The target is a TfoX C-terminal domain-containing protein from unclassified Betaproteobacteria.

Target sequence: MGCPACGLEHGLPEADIPLADVPNLGKVSAGWLQQVGLRTFADLQAMGSVRAWLLIEALGIKPSLNLLYAMEGALHGSHWLEVKRQRKTELLTQLEASREQGLI

Starting nanobody, numbered sequentially along the chain: QVQLVESGGGLVQAGDSLRLACAASGIGIRVLVMGWFRQAPGKEREYIARIKPATGDTYYADSVKGRYTISRDNAKNTAYLQMNSLKPEDTANYYCAATVVLPPGLRRVDQDYWGQGTQVTVSS

Here is the predicted structure of the unmutated complex.
């Protein structure tokens, strides 16, 4: 069982947990995710962090890259700082590949 | 439910212009992205253009850059594809697609919707 307060690398949140309760995510970012049609952790798992980030950007919001790392960390049971340290280049490459034509 | 209705296809001559429209309908929907794909017989589907209605941001594939222009009318949840200087190789079935957020209580993660397609034929 993972850390109840942090969720780091111990396990993933329950699939039906609201996004505001997902480790690494706050109320503001959960609100943005709701505006792009996501409600629960399972919804984020299905969409993925890169597409979710780009759809938030499509609303006219300027989400930080830390949000991308936070969503990816939630999906893999890691803290967002660890994602930034280890996977920043990979995720930015995916963002750029998808920004041009990958939203649909 | 969400419905995408395409219009404006037809038969034209090389060098002509044509304007496609794609109207998204549904109670309480918000359209995040609208775009077009095309598919000629025996060929893979090609992503050709999209617009983000909230910002006006656009993307064009290299094959149509400079000849096609995508625009939107947010009041009608409609995107338009202006196709100029048409060539026989532009002949294809053109499909509108959109990413749409449904009202609370109807939301689903896979938010992509497709139109039925409209045929564009460019003869020499």
């Amino acid at each position: 069982m993972g850390c109840p307060a942090c969720g780091l690398e111990h396990g993933l949140p329950e699939a039906d947990i609201p996004l505001a309760d997902v480790p690494n995510l706050g109320k503001v970012s959960a609100g943005w995710l709701q505006q792009v049609g996501l409600r629960t952790f399972a919804d984020l798992q299905a969409m993925g962090s890169v597409r979710a980030w780009l759809l938030i950007e499509a609303l006219g919001i300027k989400p930080s890259l830390n949000l991308l790392y936070a969503m990816e960390g939630a999906l893999h049971g890691s803290h967002w700082l660890e994602v930034k340290r280890q996977r920043k280049t990979e995720l930015l490459t995916q963002l750029e590949a998808s920004r041009e034509q990958g939203l649909i | 439910q969400v419905q995408l209705v395409e219009s404006g296809g037809g038969l034209v001559q090389a060098g002509d212009s044509l304007r496609l429209a794609c109207a998204a309908s549904g109670i309480g929907i918000r359209v995040l992205v609208m775009g077009w794909f095309r598919q000629a017989p025996g060929k893979e589907r090609e992503y050709i253009a999209r617009i983000k209605p909230a910002t006006g941001d656009t993307y064009y594939a290299d094959s149509v850059k400079g000849r096609y222009t995508i625009s939107r009318d947010n009041a009608k949840n409609t995107a338009y594809l202006q196709m100029n200087s048409l060539k026989p190789e532009d002949t294809a079935n053109y499909y509108c697609a959109a990413t749409v957020v449904l009202p609370p209580g109807l939301r689903r993660v896979d938010q992509d919707y497709w139109g039925q397609g409209t045929q564009v034929t460019v003869s020499s």

All structures here are models, and the effects on binding are estimates that no experiment has tested.

The first candidate, Lys52Asn/Gln111Gly, is predicted to be strongly deleterious relative to the starting nanobody. Originally, Lys52 in CDR2 rests against target Ala58, and Gln111 in CDR3 hydrogen bonds to the backbone of target Val36. With both shortened, the nanobody has no reliably modeled position on the target. The effect cannot be assigned to either substitution, and the starting design remains the running best.

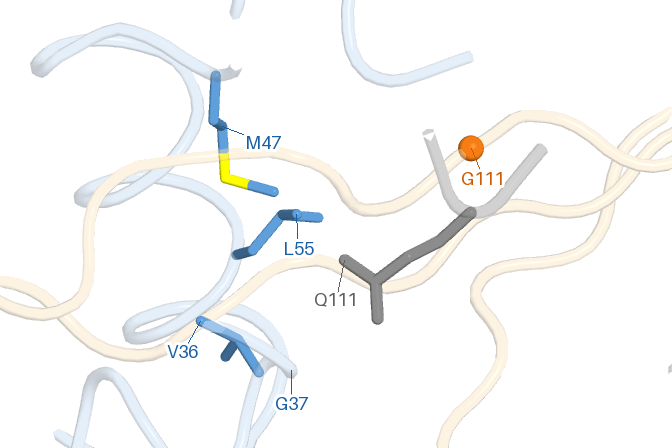
Gln111Gly overlaid on the starting pose, with the old side chain in gray, the new residue in orange and target Val36, Gly37, Met47 and Leu55 in blue. Throughout, dashed lines are the polar contacts of just the one model drawn; the text follows the consensus of the predictions, so the two can differ.

Tyr59His/Ala97Met is predicted to destabilize the complex greatly. Tyr59 in CDR2 lies against target Glu100 and Gln101, whereas histidine only grazes target Arg99 and Gly102. In CDR3, methionine loses the contact Ala97 makes with target Ile104. The whole nanobody shifts, and its Val33 and Arg50 lose contacts too, suggesting a poorer fit around the target's C-terminus.

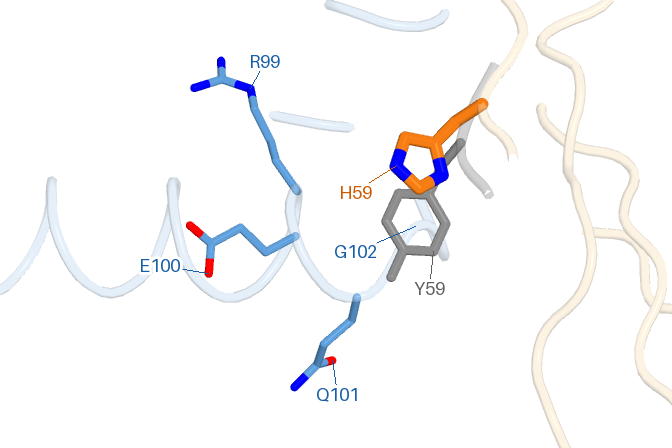
Tyr59His beside target Arg99, Glu100, Gln101 and Gly102.

The CDR3 pair Thr99Val/Asp110Asn is predicted to be beneficial. Valine replaces threonine's hydroxyl with a methyl group, giving up a hydrogen bond to target Arg51 while staying against target Leu55, a neighbor that may favor a nonpolar partner. Binder residue 110 has no consistent contact in either form. Elsewhere, framework Tyr47 gains target Gly102, while binder Arg50 loses its hydrogen bond to target Arg99 and binder Tyr59 leaves target Gln101. Both substitutions enter the running best, with their separate contributions unknown.

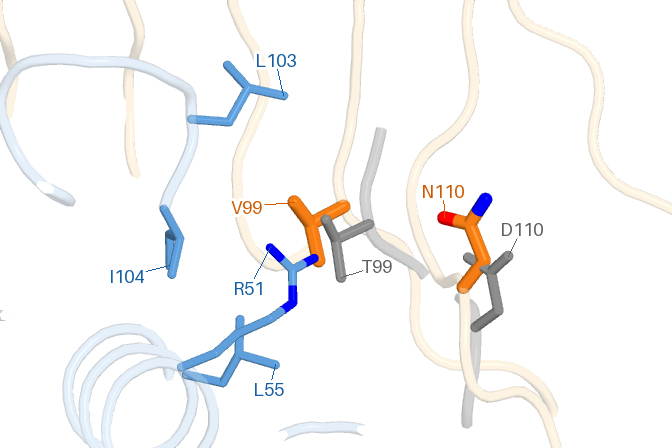
Thr99Val/Asp110Asn with target Arg51, Leu55, Leu103 and Ile104.

Next, Val99Thr/Pro103Arg/Pro104Ile/Gln111Gly, all in CDR3, is predicted to be neutral. Threonine recovers the hydrogen bond to target Arg51, while binder Val33 loses target Ile104. The other substituted positions make no lasting contact before or after, since Gln111 has already disengaged in the running best. Opposing effects could be canceling, and the candidate is set aside.

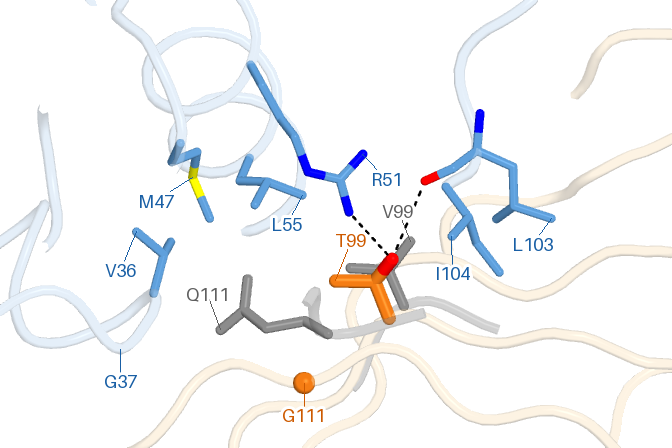
Val99Thr/Gln111Gly with target residues including Val36, Arg51 and Leu55.

For Gly105Tyr/Asp112Ser in CDR3, the predicted effect is strongly deleterious. Asp112 forms a salt bridge with target Arg51, while Gly105 has no regular partner, and the candidate yields no dependable binding mode. Losing the charge pair is a plausible cause, although replacing a flexible glycine with tyrosine could also distort the loop.

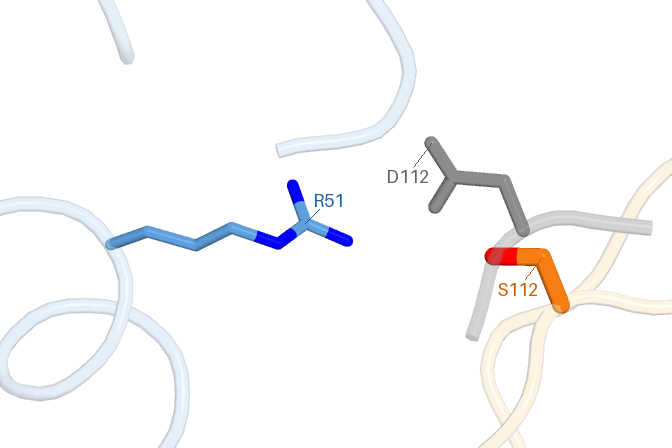
Asp112Ser beside target Arg51.

Ala54Leu/Tyr59Lys/Val101Asp/Arg107Gly is predicted to destabilize the complex severely. In CDR2, Leu54 keeps alanine's contact with target Leu59, and Lys59 lies closer to target Arg99 and Glu100 than tyrosine does. In CDR3, Asp101 only skims target Val36, where valine packs, and Gly107 gives up contact with target Arg39, also removing a close pairing of positive charges. Binder Arg30 and Arg50 gain contacts, but binder Leu32 and Val33 lose nonpolar ones. A carboxylate beside a hydrophobic patch may be part of the cost.

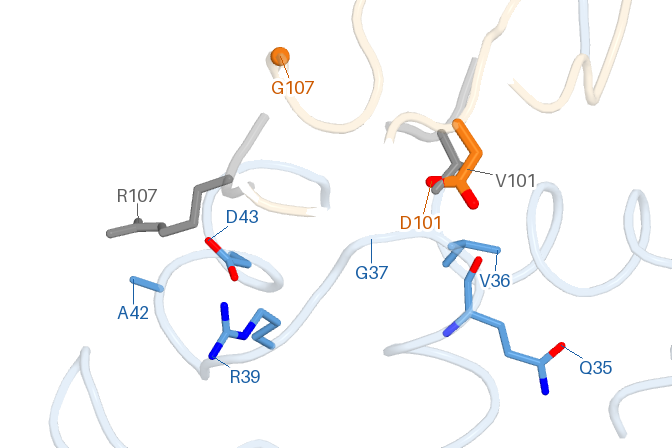
Val101Asp/Arg107Gly near target Gln35, Val36, Gly37 and Arg39.

With Thr55Ser/Ala97Thr, the change is predicted to be highly deleterious. Thr55 in CDR2 brushes target Glu57, Ala58 and Gly60, and serine loses these light contacts. CDR3 residue 97 has no persistent contact in either design. Binder Arg50 and Lys52 pick up target Ile104, while binder Val33 leaves target Leu103. These contacts do not readily explain so large an effect.

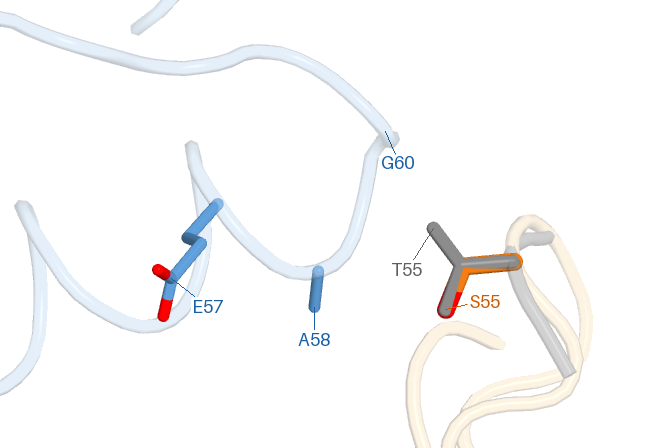
Thr55Ser with target Glu57, Ala58 and Gly60.

In CDR1, Arg30Asp/Leu32Asn is predicted to be strongly destabilizing. Arg30 leans on target Leu59, and Leu32 sits among target Val36, Leu55 and Leu59. The candidate cannot be placed with confidence, possibly because short polar side chains cover this hydrophobic patch poorly and are costly to remove from water.

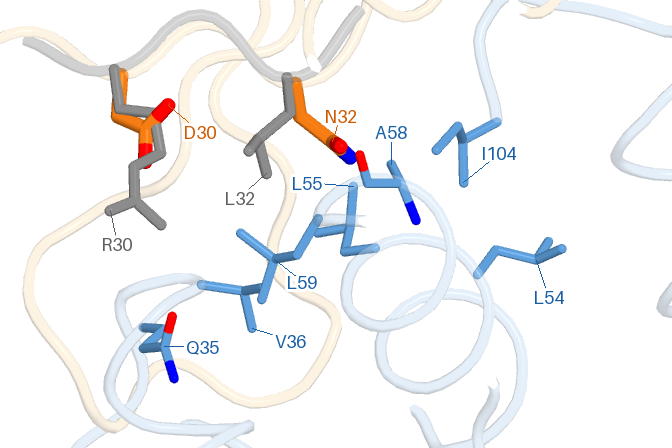
Arg30Asp/Leu32Asn overlaid on the earlier pose, near target Val36, Leu55 and Leu59.

A large destabilization is predicted for Arg30Asn/Gly35Trp/Ala97Ile/Arg107Asn. In the running best, binder Arg30 and Arg107 contact target Leu59 and Arg39, respectively, while Gly35 in CDR1 and Ala97 make no stable contact. No convincing complex emerges for the candidate. Beyond the removal of the arginines, bulky replacements for two small residues might crowd the nanobody's own structure.

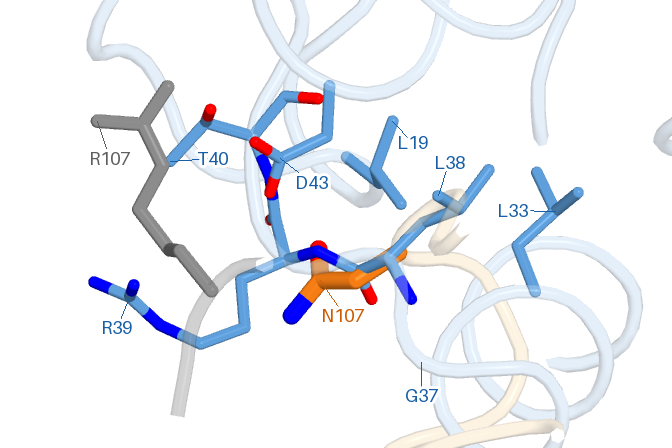
Arg107Asn overlaid on the earlier pose, near target Gly37, Arg39 and Asp43.

Tyr59Leu/Val101Phe is predicted to be very deleterious. Binder Tyr59 lightly touches target Arg99 and Glu100, and binder Val101 meets target Val36, but the placement of their replacements is uncertain. Both new side chains are hydrophobic, so size and shape may matter here: a phenyl ring needs considerably more room than valine.

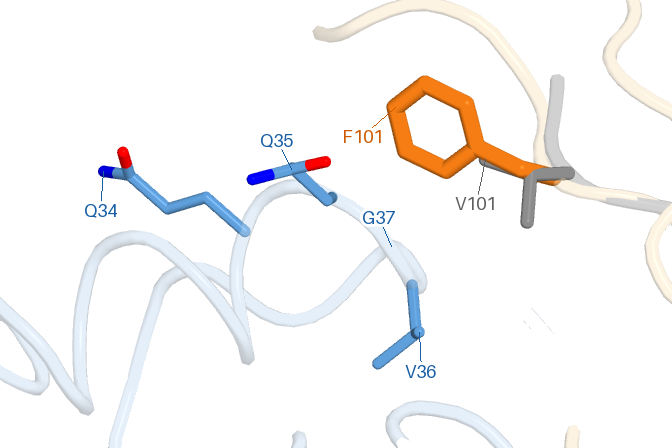
Val101Phe beside target Gln34, Gln35, Val36 and Gly37.

The CDR1 candidate Arg30Ser/Leu32Glu is predicted to destabilize the complex sharply. It removes the side chains covering target Val36, Leu55 and Leu59, and no reliable bound arrangement remains. Glutamate would bring a charge into leucine's nonpolar surroundings, a likely penalty, though the accompanying loss of Arg30 prevents a firm assignment.

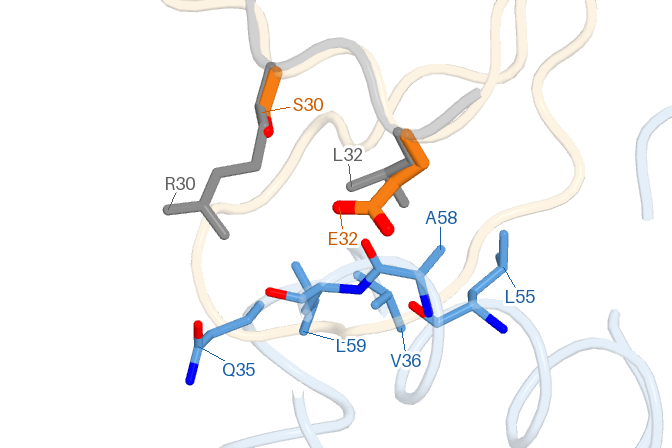
Arg30Ser/Leu32Glu overlaid on the earlier pose, near target Val36, Leu55 and Leu59.

Pro104Ile/Gln111Gly is predicted to stabilize the complex. Neither CDR3 position consistently touches the target before or after. However, binder Arg50 regains its hydrogen bond to the backbone of target Arg99, and binder Asn110 now meets target Gly37. The benefit may be indirect, since removing a proline and adding a glycine both free the backbone to adjust. The pair joins Thr99Val/Asp110Asn in the running best.

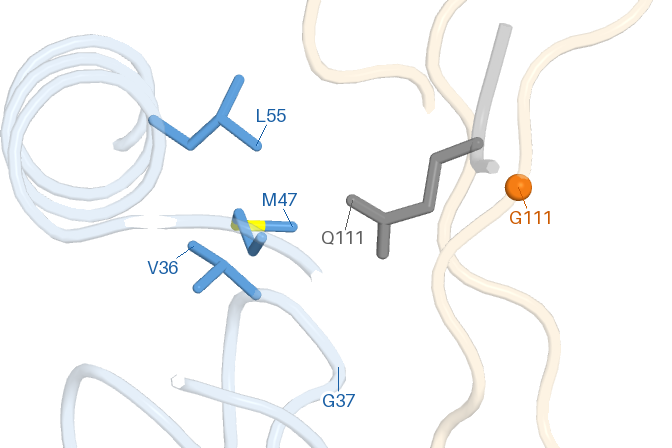
Gln111Gly with target Val36, Gly37, Met47 and Leu55.

The combination Val33Leu/Lys52Asn/Pro53Arg/Pro103Arg is predicted to be beneficial. In CDR1, the longer Leu33 keeps target Leu103 and Ile104 and also reaches target Ala58. Binder Asn52 hydrogen bonds to that alanine's backbone, replacing a lysine whose charge lies near target Arg99. Neither new arginine has a regular target partner. Framework Phe37 and Tyr47 gain target Leu103 and Glu100, respectively, while binder Leu32 trades target Val36 and Leu55 for Ala58, and binder Arg30 leaves target Leu59.

Added packing and reduced repulsion could both contribute, and all four substitutions pass into the running best. It now contains Lys52Asn/Gln111Gly, the pair predicted to be strongly deleterious in the starting nanobody, which illustrates how much the surrounding sequence can matter.

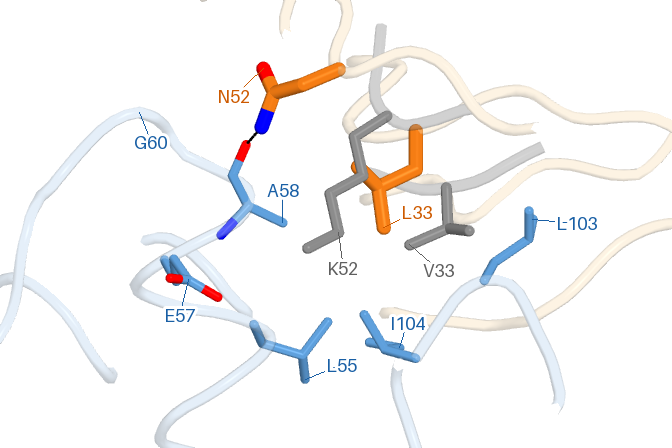
Val33Leu/Lys52Asn with target residues including Ala58, Leu103 and Ile104.

On this background, Leu32Tyr/Arg108Val is predicted to be strongly deleterious. Binder Leu32 now rests on target Ala58 and Leu59, and Arg108 in CDR3 lies against target Gln35. The candidate has no trustworthy modeled orientation. Tyrosine may be too bulky for leucine's site, or valine too short to stand in for arginine.

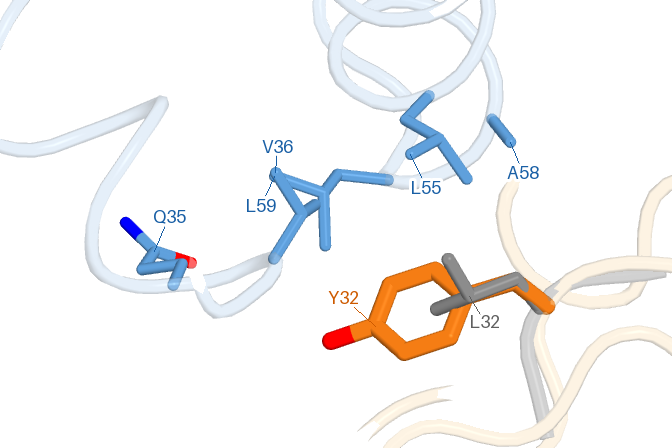
Leu32Tyr overlaid on the earlier pose, near target Leu55, Ala58 and Leu59.

Tyr59Asn/Arg108His is predicted to destabilize the complex. Histidine preserves the contact with target Gln35, but asparagine loses tyrosine's packing against target Glu100 and only grazes target Arg99. Binder Tyr47 also loses its hydrogen bond to the backbone of target Gly102, and binder Arg50 comes against the like-charged target Arg99. This pattern points more toward the missing aromatic ring, without isolating it.

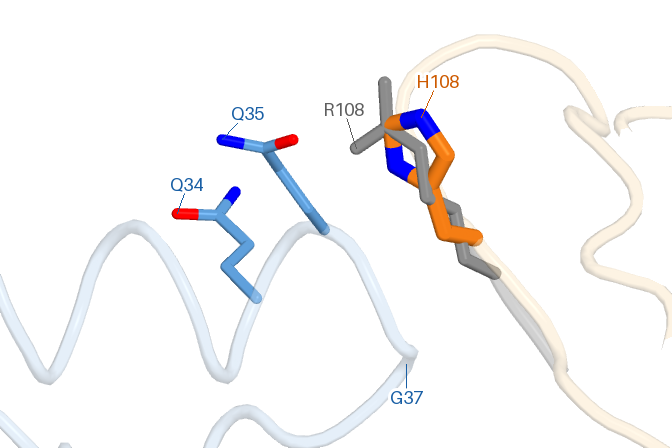
Arg108His beside target Gln34, Gln35 and Gly37.

For Leu32Tyr/Asn110Tyr, the prediction is a large destabilization. In the running best, binder Asn110 hydrogen bonds to the backbone of target Val36, an interaction that the much longer tyrosine would probably struggle to reproduce. The other tyrosine replaces the leucine on target Ala58 and Leu59. Neither candidate containing Leu32Tyr gives a well-defined complex, which casts suspicion on that shared substitution.

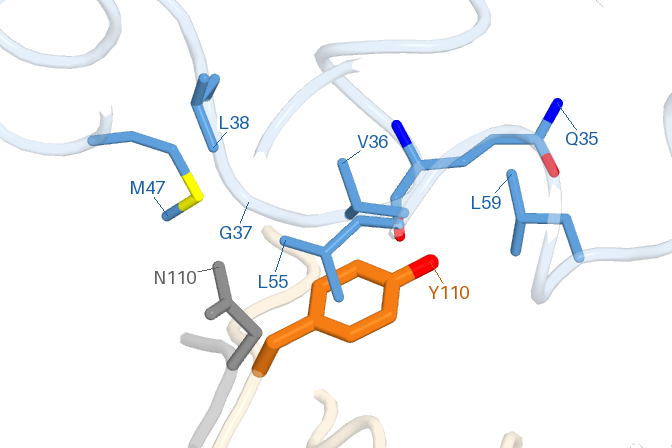
Asn110Tyr overlaid on the earlier pose, near target Gln35, Val36 and Gly37.

Leu32Glu/Thr55Lys is predicted to be severely deleterious. Binder Thr55 only brushes target Gly60, whereas binder Leu32 packs against target Ala58 and Leu59. The new contacts cannot be modeled reliably. Leu32Glu has now fared badly with different companions, consistent with a site that disfavors charge.

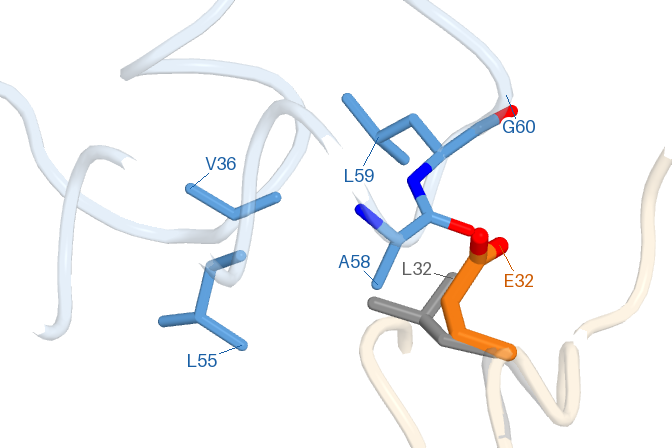
Leu32Glu overlaid on the earlier pose, near target Ala58, Leu59 and Gly60.

Gly35Asp/Tyr59Leu is predicted to destabilize the complex greatly. Binder Gly35 sits just within reach of target Leu103, and binder Tyr59 lies on target Glu100. The candidate finds no clear binding position. Aspartate may force a charge into a tight, nonpolar space, while leucine lacks tyrosine's flat surface.

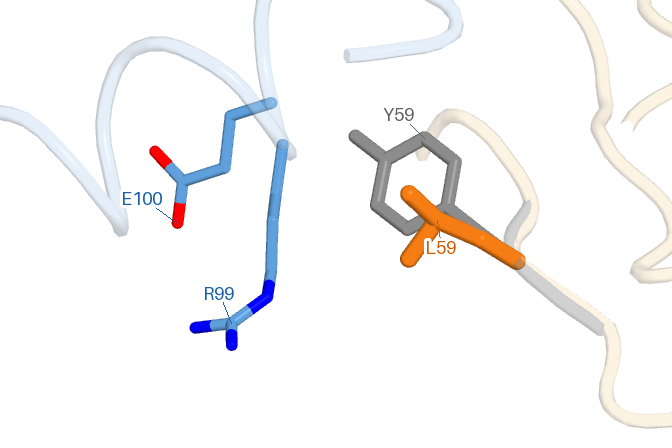
Tyr59Leu overlaid on the earlier pose, beside target Arg99 and Glu100.

The best design overall carries Val33Leu/Lys52Asn/Pro53Arg/Thr99Val/Pro103Arg/Pro104Ile/Asp110Asn/Gln111Gly. Together these substitutions are predicted to stabilize the complex greatly relative to the start, and the interface is modeled with confidence.

Final nanobody: QVQLVESGGGLVQAGDSLRLACAASGIGIRVLLMGWFRQAPGKEREYIARINRATGDTYYADSVKGRYTISRDNAKNTAYLQMNSLKPEDTANYYCAAVVVLRIGLRRVNGDYWGQGTQVTVSS

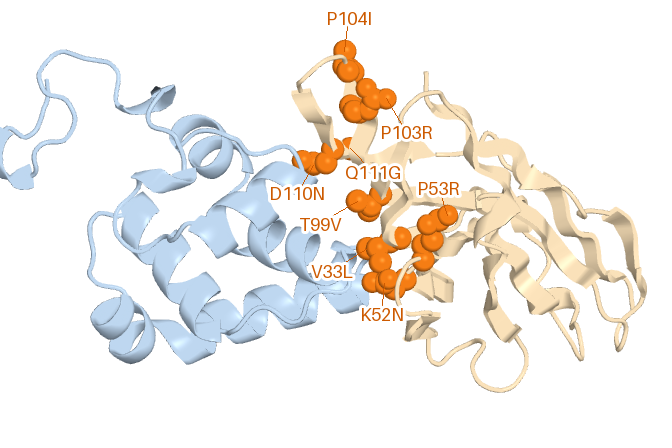
The final complex, with the target in pale blue, the nanobody in pale orange and side chains that differ from the start as orange spheres.

The predictions favor a binder that covers this target's nonpolar surfaces with closely fitting side chains. Binder Leu32 lies on target Ala58 and Leu59, while binder Leu33, Phe37 and Val99 gather around the target's C-terminal Leu103 and Ile104. Aromatic residues appear to suit the adjoining stretch, where binder Tyr47 and Tyr59 meet target Glu100.

Around this packing, the favored design places polar side chains against the target's backbone: binder Arg50 bonds to target Arg99, Gly102 and Leu103, binder Asn52 to target Ala58, and binder Asn110 to target Val36. It also keeps the acidic Asp112 opposite target Arg51, and its Arg30 and Arg108 engage target Gln35. Extra backbone freedom in CDR3 may help these contacts form.

The predictions disfavor candidates with polar, charged or bulky aromatic residues at binder position 32, replacements for its Tyr59, Val101 or Asp112, or larger residues at its Gly35 and Ala97. Because every candidate combines substitutions, these preferences are inferences that may shift with the surrounding sequence.